The target was a repeat protein of the TIGR04076 family from Alphaproteobacteria.

Target sequence: MTIPNRPPISDCEIHAVVTRSFHCANHIRVGETFVFDIEGRLLPHRSSANLCLGIVAKLQPALLLAQDRIAEGLHPISANFHTFDCFDTGIDHGGTGKVYVEMVLVDPRTGERVEPWPQSE

Starting nanobody, numbered sequentially along the chain: EVQLVESGGGLVQPGGSLTLSCAASGFTFRITNMAWYRQAPGKKRELVAFITYVGSTEYMDSVKGRFTISRDNAKNSVYLQMNSLRAEDTAVYYCAASLSVDRVDSWGQGTLVTVSS

Predicted complex (target, then binder):
């Protein structure tokens, strides 16, 4: 079964939304985002979070997975691999802070979160 | 034009419950973080609860376990369920559209909650 009205994937962005932040040394706050184009490039002008390689590097496997999923006609965001924490161990374990993100697909023209669609069978 | 319209405030006895509502318009609600703030007489406005557009939440310590923030993207609305109310919860409550927990883009006009014994 085909999904006749899903938005064009090429127009979408991938948003990694900060869902929790504990004493982050880079001052990343809950609600801030890292925004990527559908090809996995960070869009700094669309992003509100300070750049932090400790979290962005943890997203790279999900961005590669998204490319493979797109090539197969699937929703880019995996149900299993869409939440991440940063590289730091956190204050309680000798680190300097900790942030968590959740990844979603967004059509930036409408602001709609693009939800997973039924698979063709 | 951004509009945030709060409702549901009122007088309630200690231990009671209220549900605040905020109807939002004039912006893309589905990708906007939302919050409730409050301001008691003589005090600074303070964050009560925050909800991201992916649904994760954060609360001030004194309301954890008693208050629940939620959102309904189909109705462009955000809610605050307040249970086990105490006299110190008396304040004007403001709905906010936020970039982050520290950066508010827009405020509602507020709704008064009074908890009196």
């Amino acid at each position: 079964m085909t999904i006749p009205n899903r938005p064009p994937i090429s127009d979408c962005e991938i948003h990694a939304v900060v869902t929790r932040s504990f004493h982050c040394a880079n001052h990343i706050r809950v609600g801030e985002t890292f925004v990527f184009d559908i090809e996995g490039r960070l869009l700094p002008h669309r992003s509100s979070a300070n750049l932090c390689l400790g979290i962005v590097a943890k997203l790279q496997p999900a961005l590669l997975l998204a490319q493979d999923r797109i090539a197969e006609g699937l929703h880019p965001i995996s149900a299993n691999f869409h939440t991440f924490d940063c590289f730091d161990t956190g204050i309680d374990h000798g680190g300097t802070g900790k942030v968590y993100v959740e990844m979603v697909l967004v059509d930036p023209r409408t602001g709609e979160r693009v939800e997973p669609w039924p698979q063709s069978e | 034009e951004v509009q945030l319209v709060e409702s549901g405030g009122g007088l309630v006895q200690p231990g009671g419950s209220l549900t605040l509502s905020c109807a939002a318009s004039g912006f893309t609600f589905r990708i906007t973080n939302m919050a409730w703030y409050r301001q008691a007489p003589g005090k600074k406005r303070e964050l009560v609860a925050f909800i991201t557009y992916v649904g994760s939440t954060e609360y001030m310590d004194s309301v954890k376990g008693r208050f629940t923030i939620s959102r309904d993207n189909a109705k462009n609305s955000v809610y605050l369920q307040m249970n086990s109310l105490r006299a110190e919860d008396t304040a004007v409550y403001y709905c906010a559209a936020s970039l982050s927990v520290d950066r508010v883009d827009s405020w509602g006009q507020g709704t008064l909650v009074t908890v009196s014994s």

All structures and outcomes here were computed, and none was measured in the lab.

## Trial 1: CDR1 and CDR2

R30H+I31N+F50M replaced an arginine salt-bridged to target E112, an isoleucine against target G111, and a phenylalanine over target V30 and G31. With these changes, the nanobody was predicted to bind far worse than the starting design, the first incumbent. It could not be placed reliably, so no contacts explained the loss.

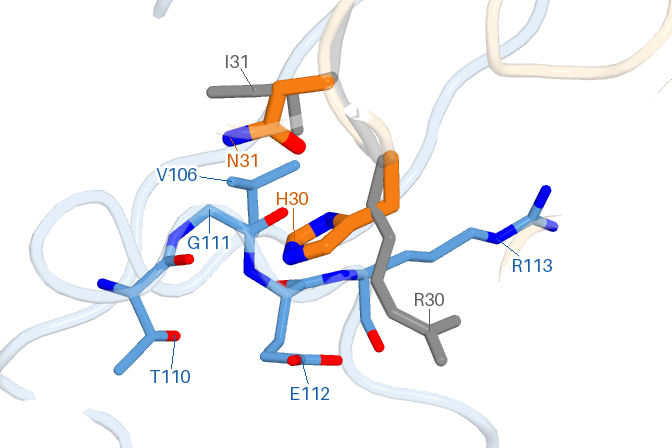
R30H+I31N overlaid on the incumbent's pose, with old side chains gray, new ones orange, and target V106 and T110 to R113 blue. Each close-up shows one of several predicted models, with close polar atoms joined by dashes; the description keeps to bonds found in a majority of the models.

## Trial 2: CDR1 and CDR3

In T28N+R30Y+V101W, the threonine had grazed target T110 and G111, the arginine had paired with target E112, and the valine had lain against target R29 and V30, bonding to the latter backbone to backbone. The predicted consequence was a large loss of binding, with no dependable pose. Tryptophan may have been too bulky beside that backbone pairing.

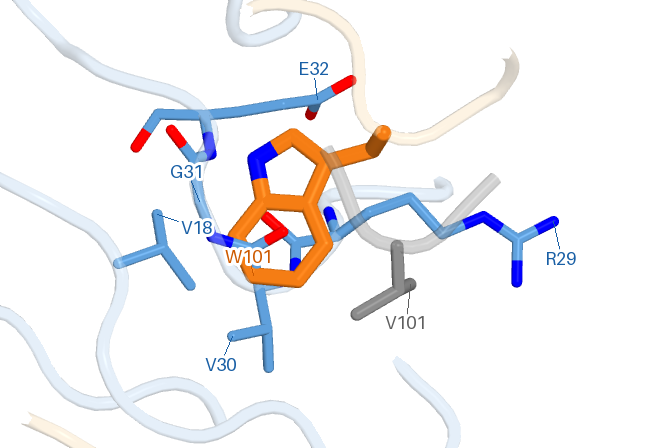
V101W overlaid on the incumbent's pose, near target R29 to E32.

## Trial 3: Moving a tyrosine

Y53Q+S56Y removed a ring that hydrogen-bonded to target H15 and covered target V17 and T33, and enlarged a serine touching target T19. Predicted binding was greatly diminished, and the placement uncertain. Glutamine can hydrogen-bond but lacks a broad nonpolar face, which may have mattered.

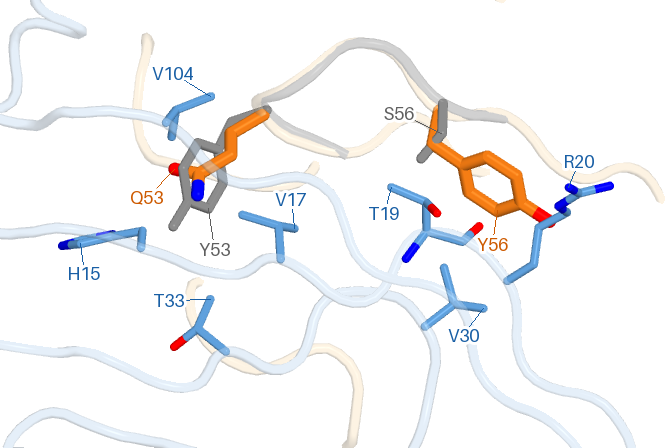
Y53Q+S56Y overlaid on the incumbent's pose, near target H15, V17, T19 and T33.

## Trial 4: Leucine and tryptophan

Y53L+V101W changed the tyrosine at target H15 and the valine at target R29 and V30. Modelled binding trailed the incumbent's by a wide margin, and no clear pose emerged. Either the lost ring or the added bulk could have been responsible.

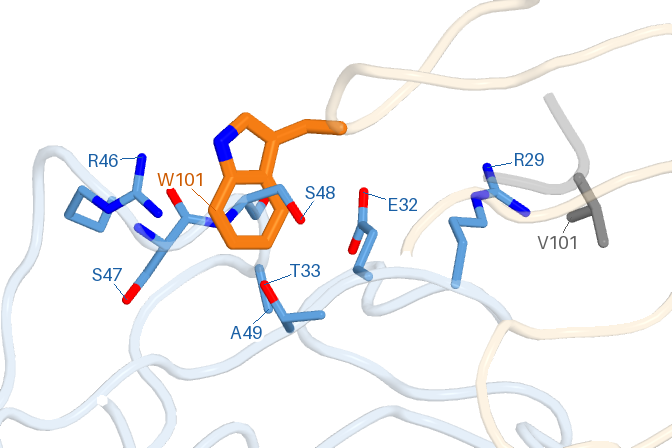
V101W overlaid on the incumbent's pose, with target R29, E32, T33 and S48.

## Trial 5: Positions 30 and 56

R30H+S56L replaced the partners of target E112 and T19. The model suggested that this severely hindered recognition, and gave no trustworthy pose. Leucine may have needed more room than the serine's site offered, though it was not tested alone.

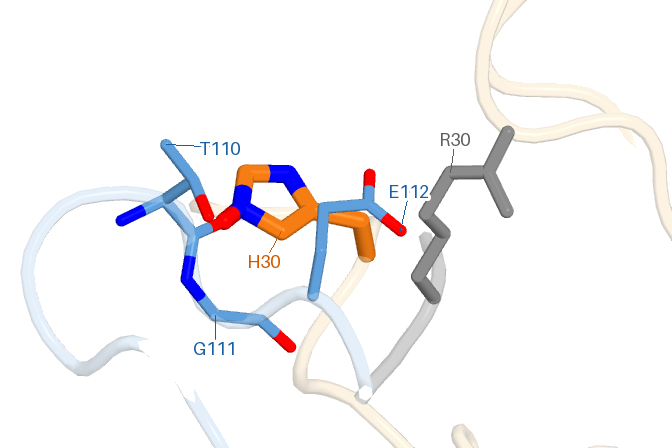
R30H beside target T110, G111 and E112.

## Trial 6: Positions 30, 31 and 99

R30Q+I31F+L99T altered the side chains meeting target E112, G111 and S48, respectively. So changed, the nanobody was expected to bind worse than the incumbent, though the drop was smaller than the preceding ones. Without a settled pose, the cause remained open.

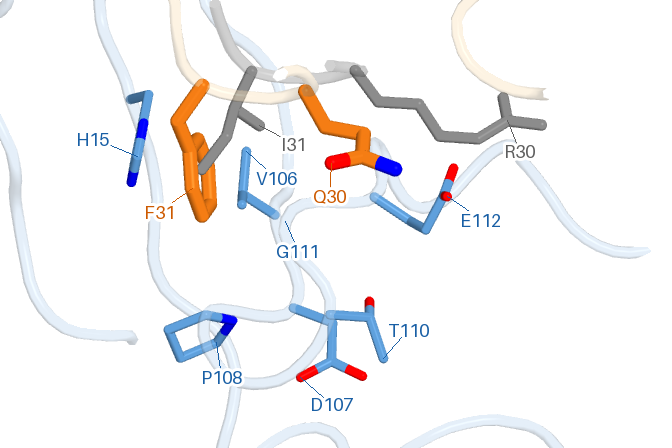
R30Q+I31F near target V106, G111 and E112.

## Trial 7: Moving an aspartate

T32D+D102N added a charge where the binder had no steady contact and neutralized the aspartate paired with target R29. The computed result was a large loss of binding and an unresolved pose. Asparagine cannot form a salt bridge, but the new aspartate might equally have disturbed CDR1.

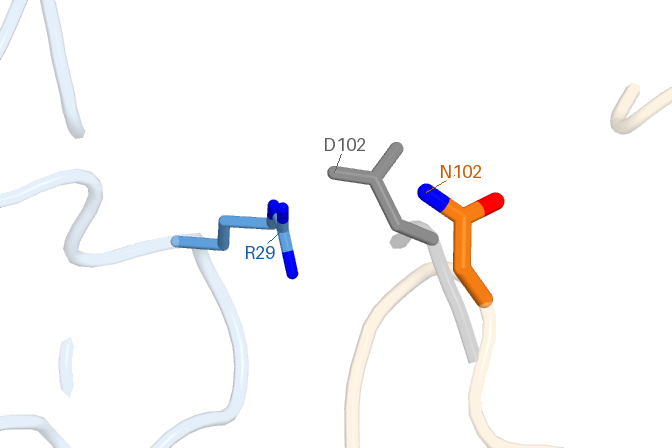
D102N beside target R29.

## Trial 8: Smaller side chains

Y53T+S100G shortened the tyrosine spanning target H15, V17 and T33 and removed the serine side chain against target E32. Predicted binding fell sharply, with no reliable placement. Threonine probably could not match the ring's reach, and glycine may have loosened CDR3.

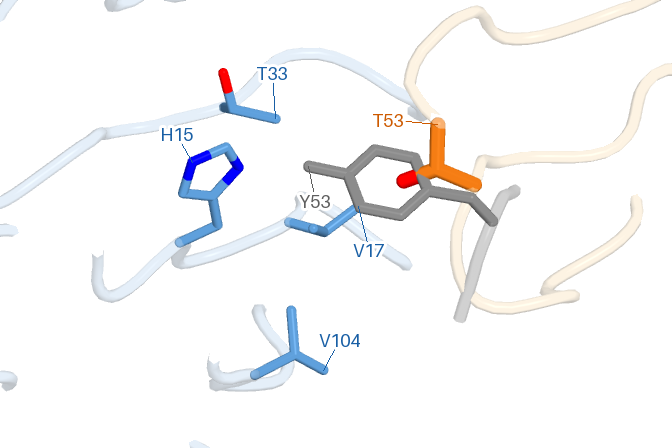
Y53T with target H15, V17, T33 and V104.

## Trial 9: Nonpolar residues in CDR2

F50I+V54F changed the ring over target V30 and G31 and the valine nestled among target V17, E102 and V104. The variant fell far behind the incumbent in predicted binding, and its pose was doubtful. Both positions stayed hydrophobic, suggesting that shape mattered at one or both.

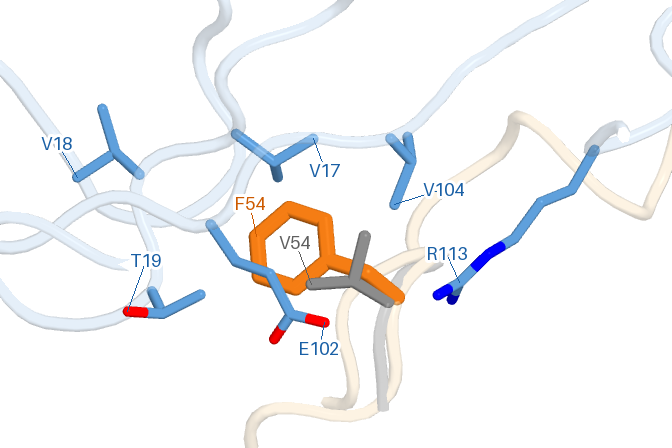
V54F overlaid on the incumbent's pose, near target V17, E102 and V104.

## Trial 10: Three hydroxyl-bearing residues

T52S+Y53L+S100T changed two residues resting on target V17 and one touching target E32. According to the model, recognition was badly impaired. New contacts could not be assigned, but trimming both CDR2 side chains plausibly left target V17 less well covered.

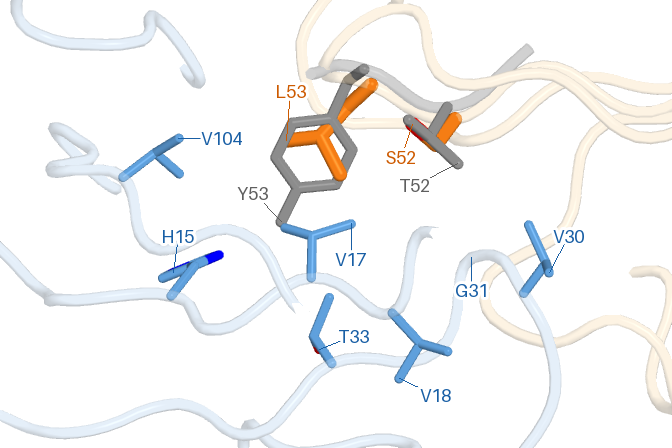
T52S+Y53L near target H15, V17 and T33.

## Trial 11: Larger nonpolar side chains

I31F+S56I enlarged the residues against target G111 and T19. With both in place, the nanobody was predicted to bind far worse and found no convincing pose. Crowding at either site was a possible cause.

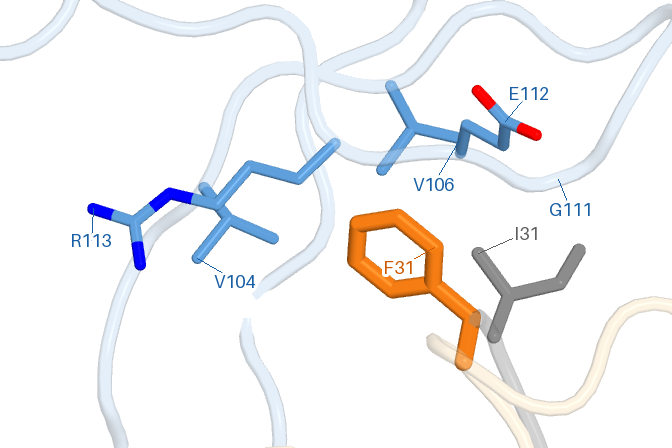
I31F near target V106, G111 and E112.

## Trial 12: Conservative exchanges

S56A+L99I+V101T changed the serine at target T19, the leucine at target S48, and the valine at target R29 and V30. The predicted consequence was a gain in binding, and this variant became the incumbent.

Binder A56 still touched target T19, while binder I99 only brushed target G31, E32 and S48. Binder T101 lost the contact with target R29 but kept its packing and backbone hydrogen bond with target V30. Similar sizes probably preserved the fit, although the contacts did not explain the gain.

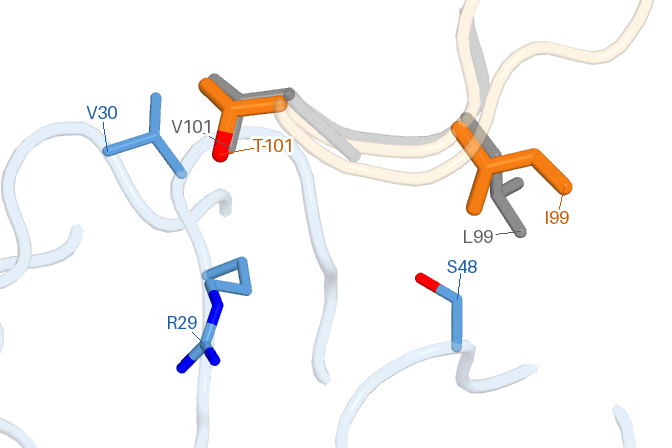
L99I+V101T with target R29, V30 and S48.

## Trial 13: Positions 53, 99 and 103

Y53N+I99L+R103K replaced the tyrosine at target H15, the lightly engaged isoleucine, and an arginine that salt-bridged target E32 and hydrogen-bonded to the backbone of target S48. Modelled binding was much diminished, with no secure pose. Leucine had been tolerated in the starting design, so suspicion fell on losing the ring or the arginine's two polar contacts.

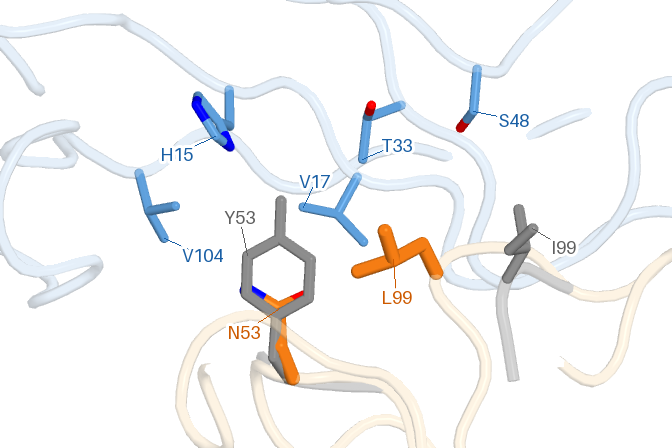
Y53N+I99L overlaid on the incumbent's pose, near target H15, V17, T33 and S48.

## Trial 14: Trimming CDR1

T28S+R30G shortened a threonine now lying against target G111 and removed the arginine paired with target E112. Predicted binding surpassed the incumbent's, and both changes were carried forward.

Binder S28 only grazed target T110 and G111, as binder G30 did target G111 and R113. Elsewhere, binder T101 lost its packing against target V30, and binder R103 its bond to target S48. The salt bridge to target E112 was evidently dispensable. Glycine may have let CDR1 settle more comfortably, but the contacts offered no explanation, and neither change was isolated.

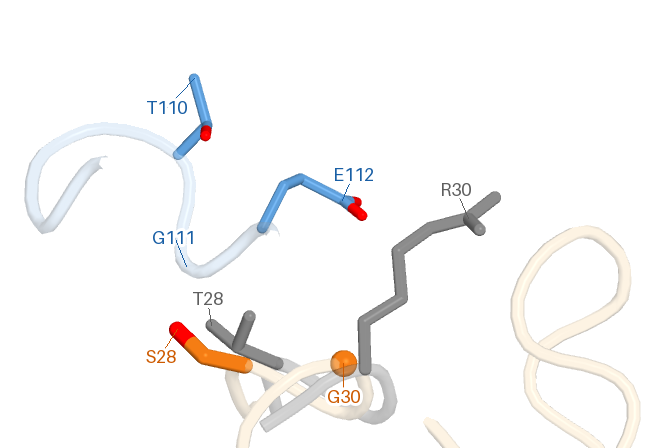
T28S+R30G beside target T110, G111 and E112.

## Trial 15: Peripheral charges

G55D+D105S added an acid to CDR2 and removed one from CDR3, at positions without steady target contacts. The model suggested enhanced recognition, making this the new incumbent.

Binder D55 came just within reach of target R113, while binder S105 remained unengaged. The two CDR3 contacts lost in the previous trial returned. Attraction between the aspartate and the target arginine may have helped, but so might the change at position 105.

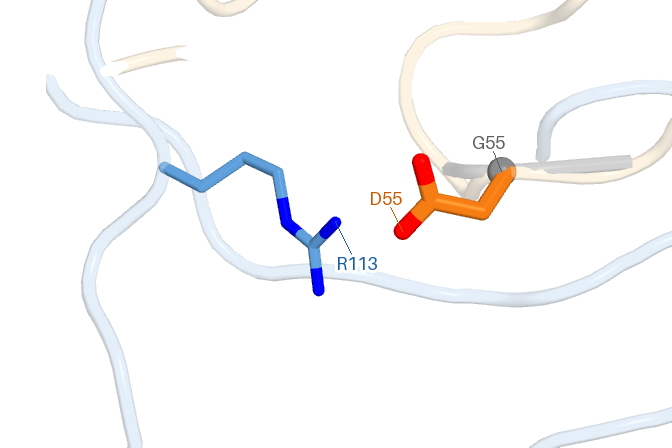
G55D beside target R113.

## Trial 16: Lysine and histidine

V54K+S100H replaced the valine among target V17, E102 and V104 and the serine at target E32. With these changes, binding was expected to be far worse, and the pose was undetermined. Despite the nearby glutamate, lysine may have been ill suited to a site flanked by two valines, and histidine may have crowded CDR3.

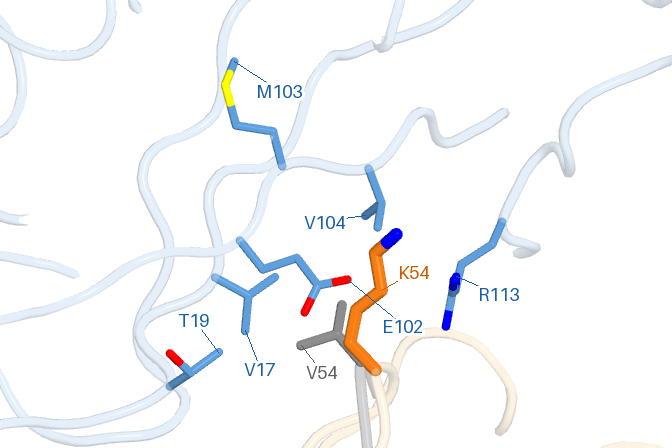
V54K overlaid on the incumbent's pose, near target V17, E102 and V104.

## Trial 17: Two reversions

A56S+T101V restored the original residues at the contacts with target T19 and V30. This made essentially no difference to predicted binding, so the incumbent stayed.

Binder S56 touched target T19, and binder V101 regained target R29 while keeping its backbone bond. Binder D55 also formed a salt bridge with target R113, without net benefit. The result hinted that L99I had contributed in trial 12, although the background had since changed.

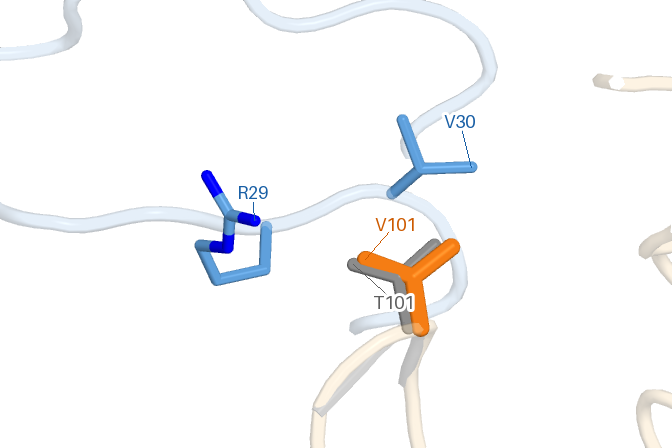
T101V beside target R29 and V30.

## Trial 18: Glutamine and glutamate

Y53Q+S100E changed the serine at target E32 and the tyrosine, which now contacted target R113 as well as H15, V17 and T33. Computed binding was greatly reduced, with no credible pose. Loss of the ring and repulsion between the new glutamate and target E32 were both plausible causes.

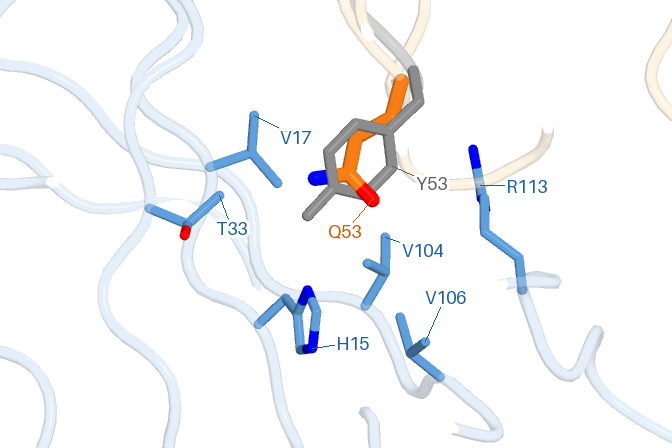
Y53Q with target H15, V17, T33 and R113.

## Trial 19: Arginine and valine

S28R+Y53V replaced the serine against target G111 and the tyrosine hydrogen-bonded to target H15 and, through its backbone, to target R113. Predicted binding lagged far behind the incumbent's.

Binder V53 retained only target V17, which binder T52 no longer touched. Binder R28 lay against target T110 and G111 and bonded to the backbone of target P108, but approached the like-charged target R46. Binder I31 gained a backbone hydrogen bond with target G111. The thinner CDR2 contact, the repulsion, or both apparently outweighed these additions.

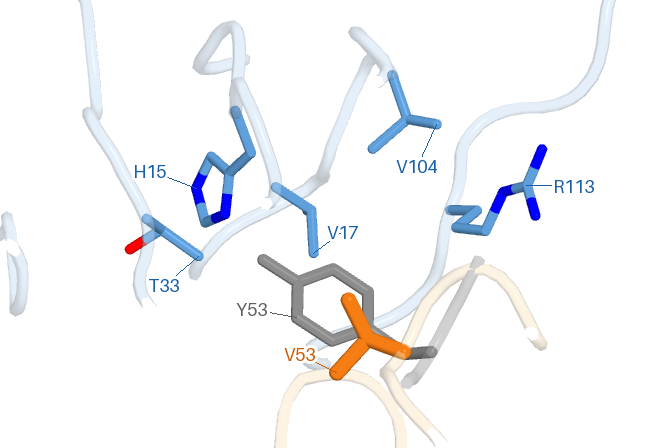
Y53V with target H15, V17, T33 and R113.

## The resulting design

The best design came from trial 15. It carried T28S+R30G+G55D+S56A+L99I+V101T+D105S and was predicted to bind far better than the start, with a confidently modelled interface.

Final sequence: EVQLVESGGGLVQPGGSLTLSCAASGFSFGITNMAWYRQAPGKKRELVAFITYVDATEYMDSVKGRFTISRDNAKNSVYLQMNSLRAEDTAVYYCAASISTDRVSSWGQGTLVTVSS

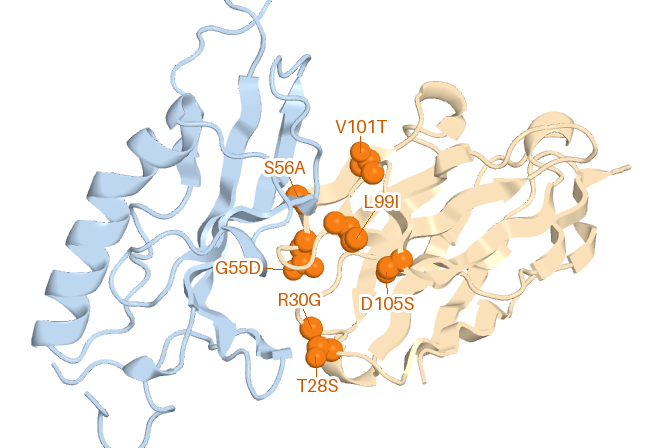
The final complex, with the target pale blue, the binder pale orange and side chains differing from the start as orange spheres.

The predictions favored a CDR2 fitted closely to the target's strands. Binder Y53 offered an aromatic face to target V17, T33 and R113 and a hydrogen bond to target H15. Every variant lacking it fared far worse, though each carried other changes too. Around it, compact T52 and V54 covered target V17, F50 lay over target V30 and G31, and a small alanine or serine at position 56 suited target T19.

In CDR3, the favored pattern was serine at 100, threonine or valine at 101 with its backbone paired to target V30, and complementary charges, with binder D102 facing target R29 and binder R103 facing target E32. In CDR1, small residues served at 28 and 30, while I31 met target V106, G111 and E112, and N33, never varied, bonded to the backbone of target G31.

As far as combined changes could show, the predictions argued against removing the ring at binder position 53, adding bulk at 31, 54, 56 or 101, putting a charge at 54 or 100, or neutralizing D102.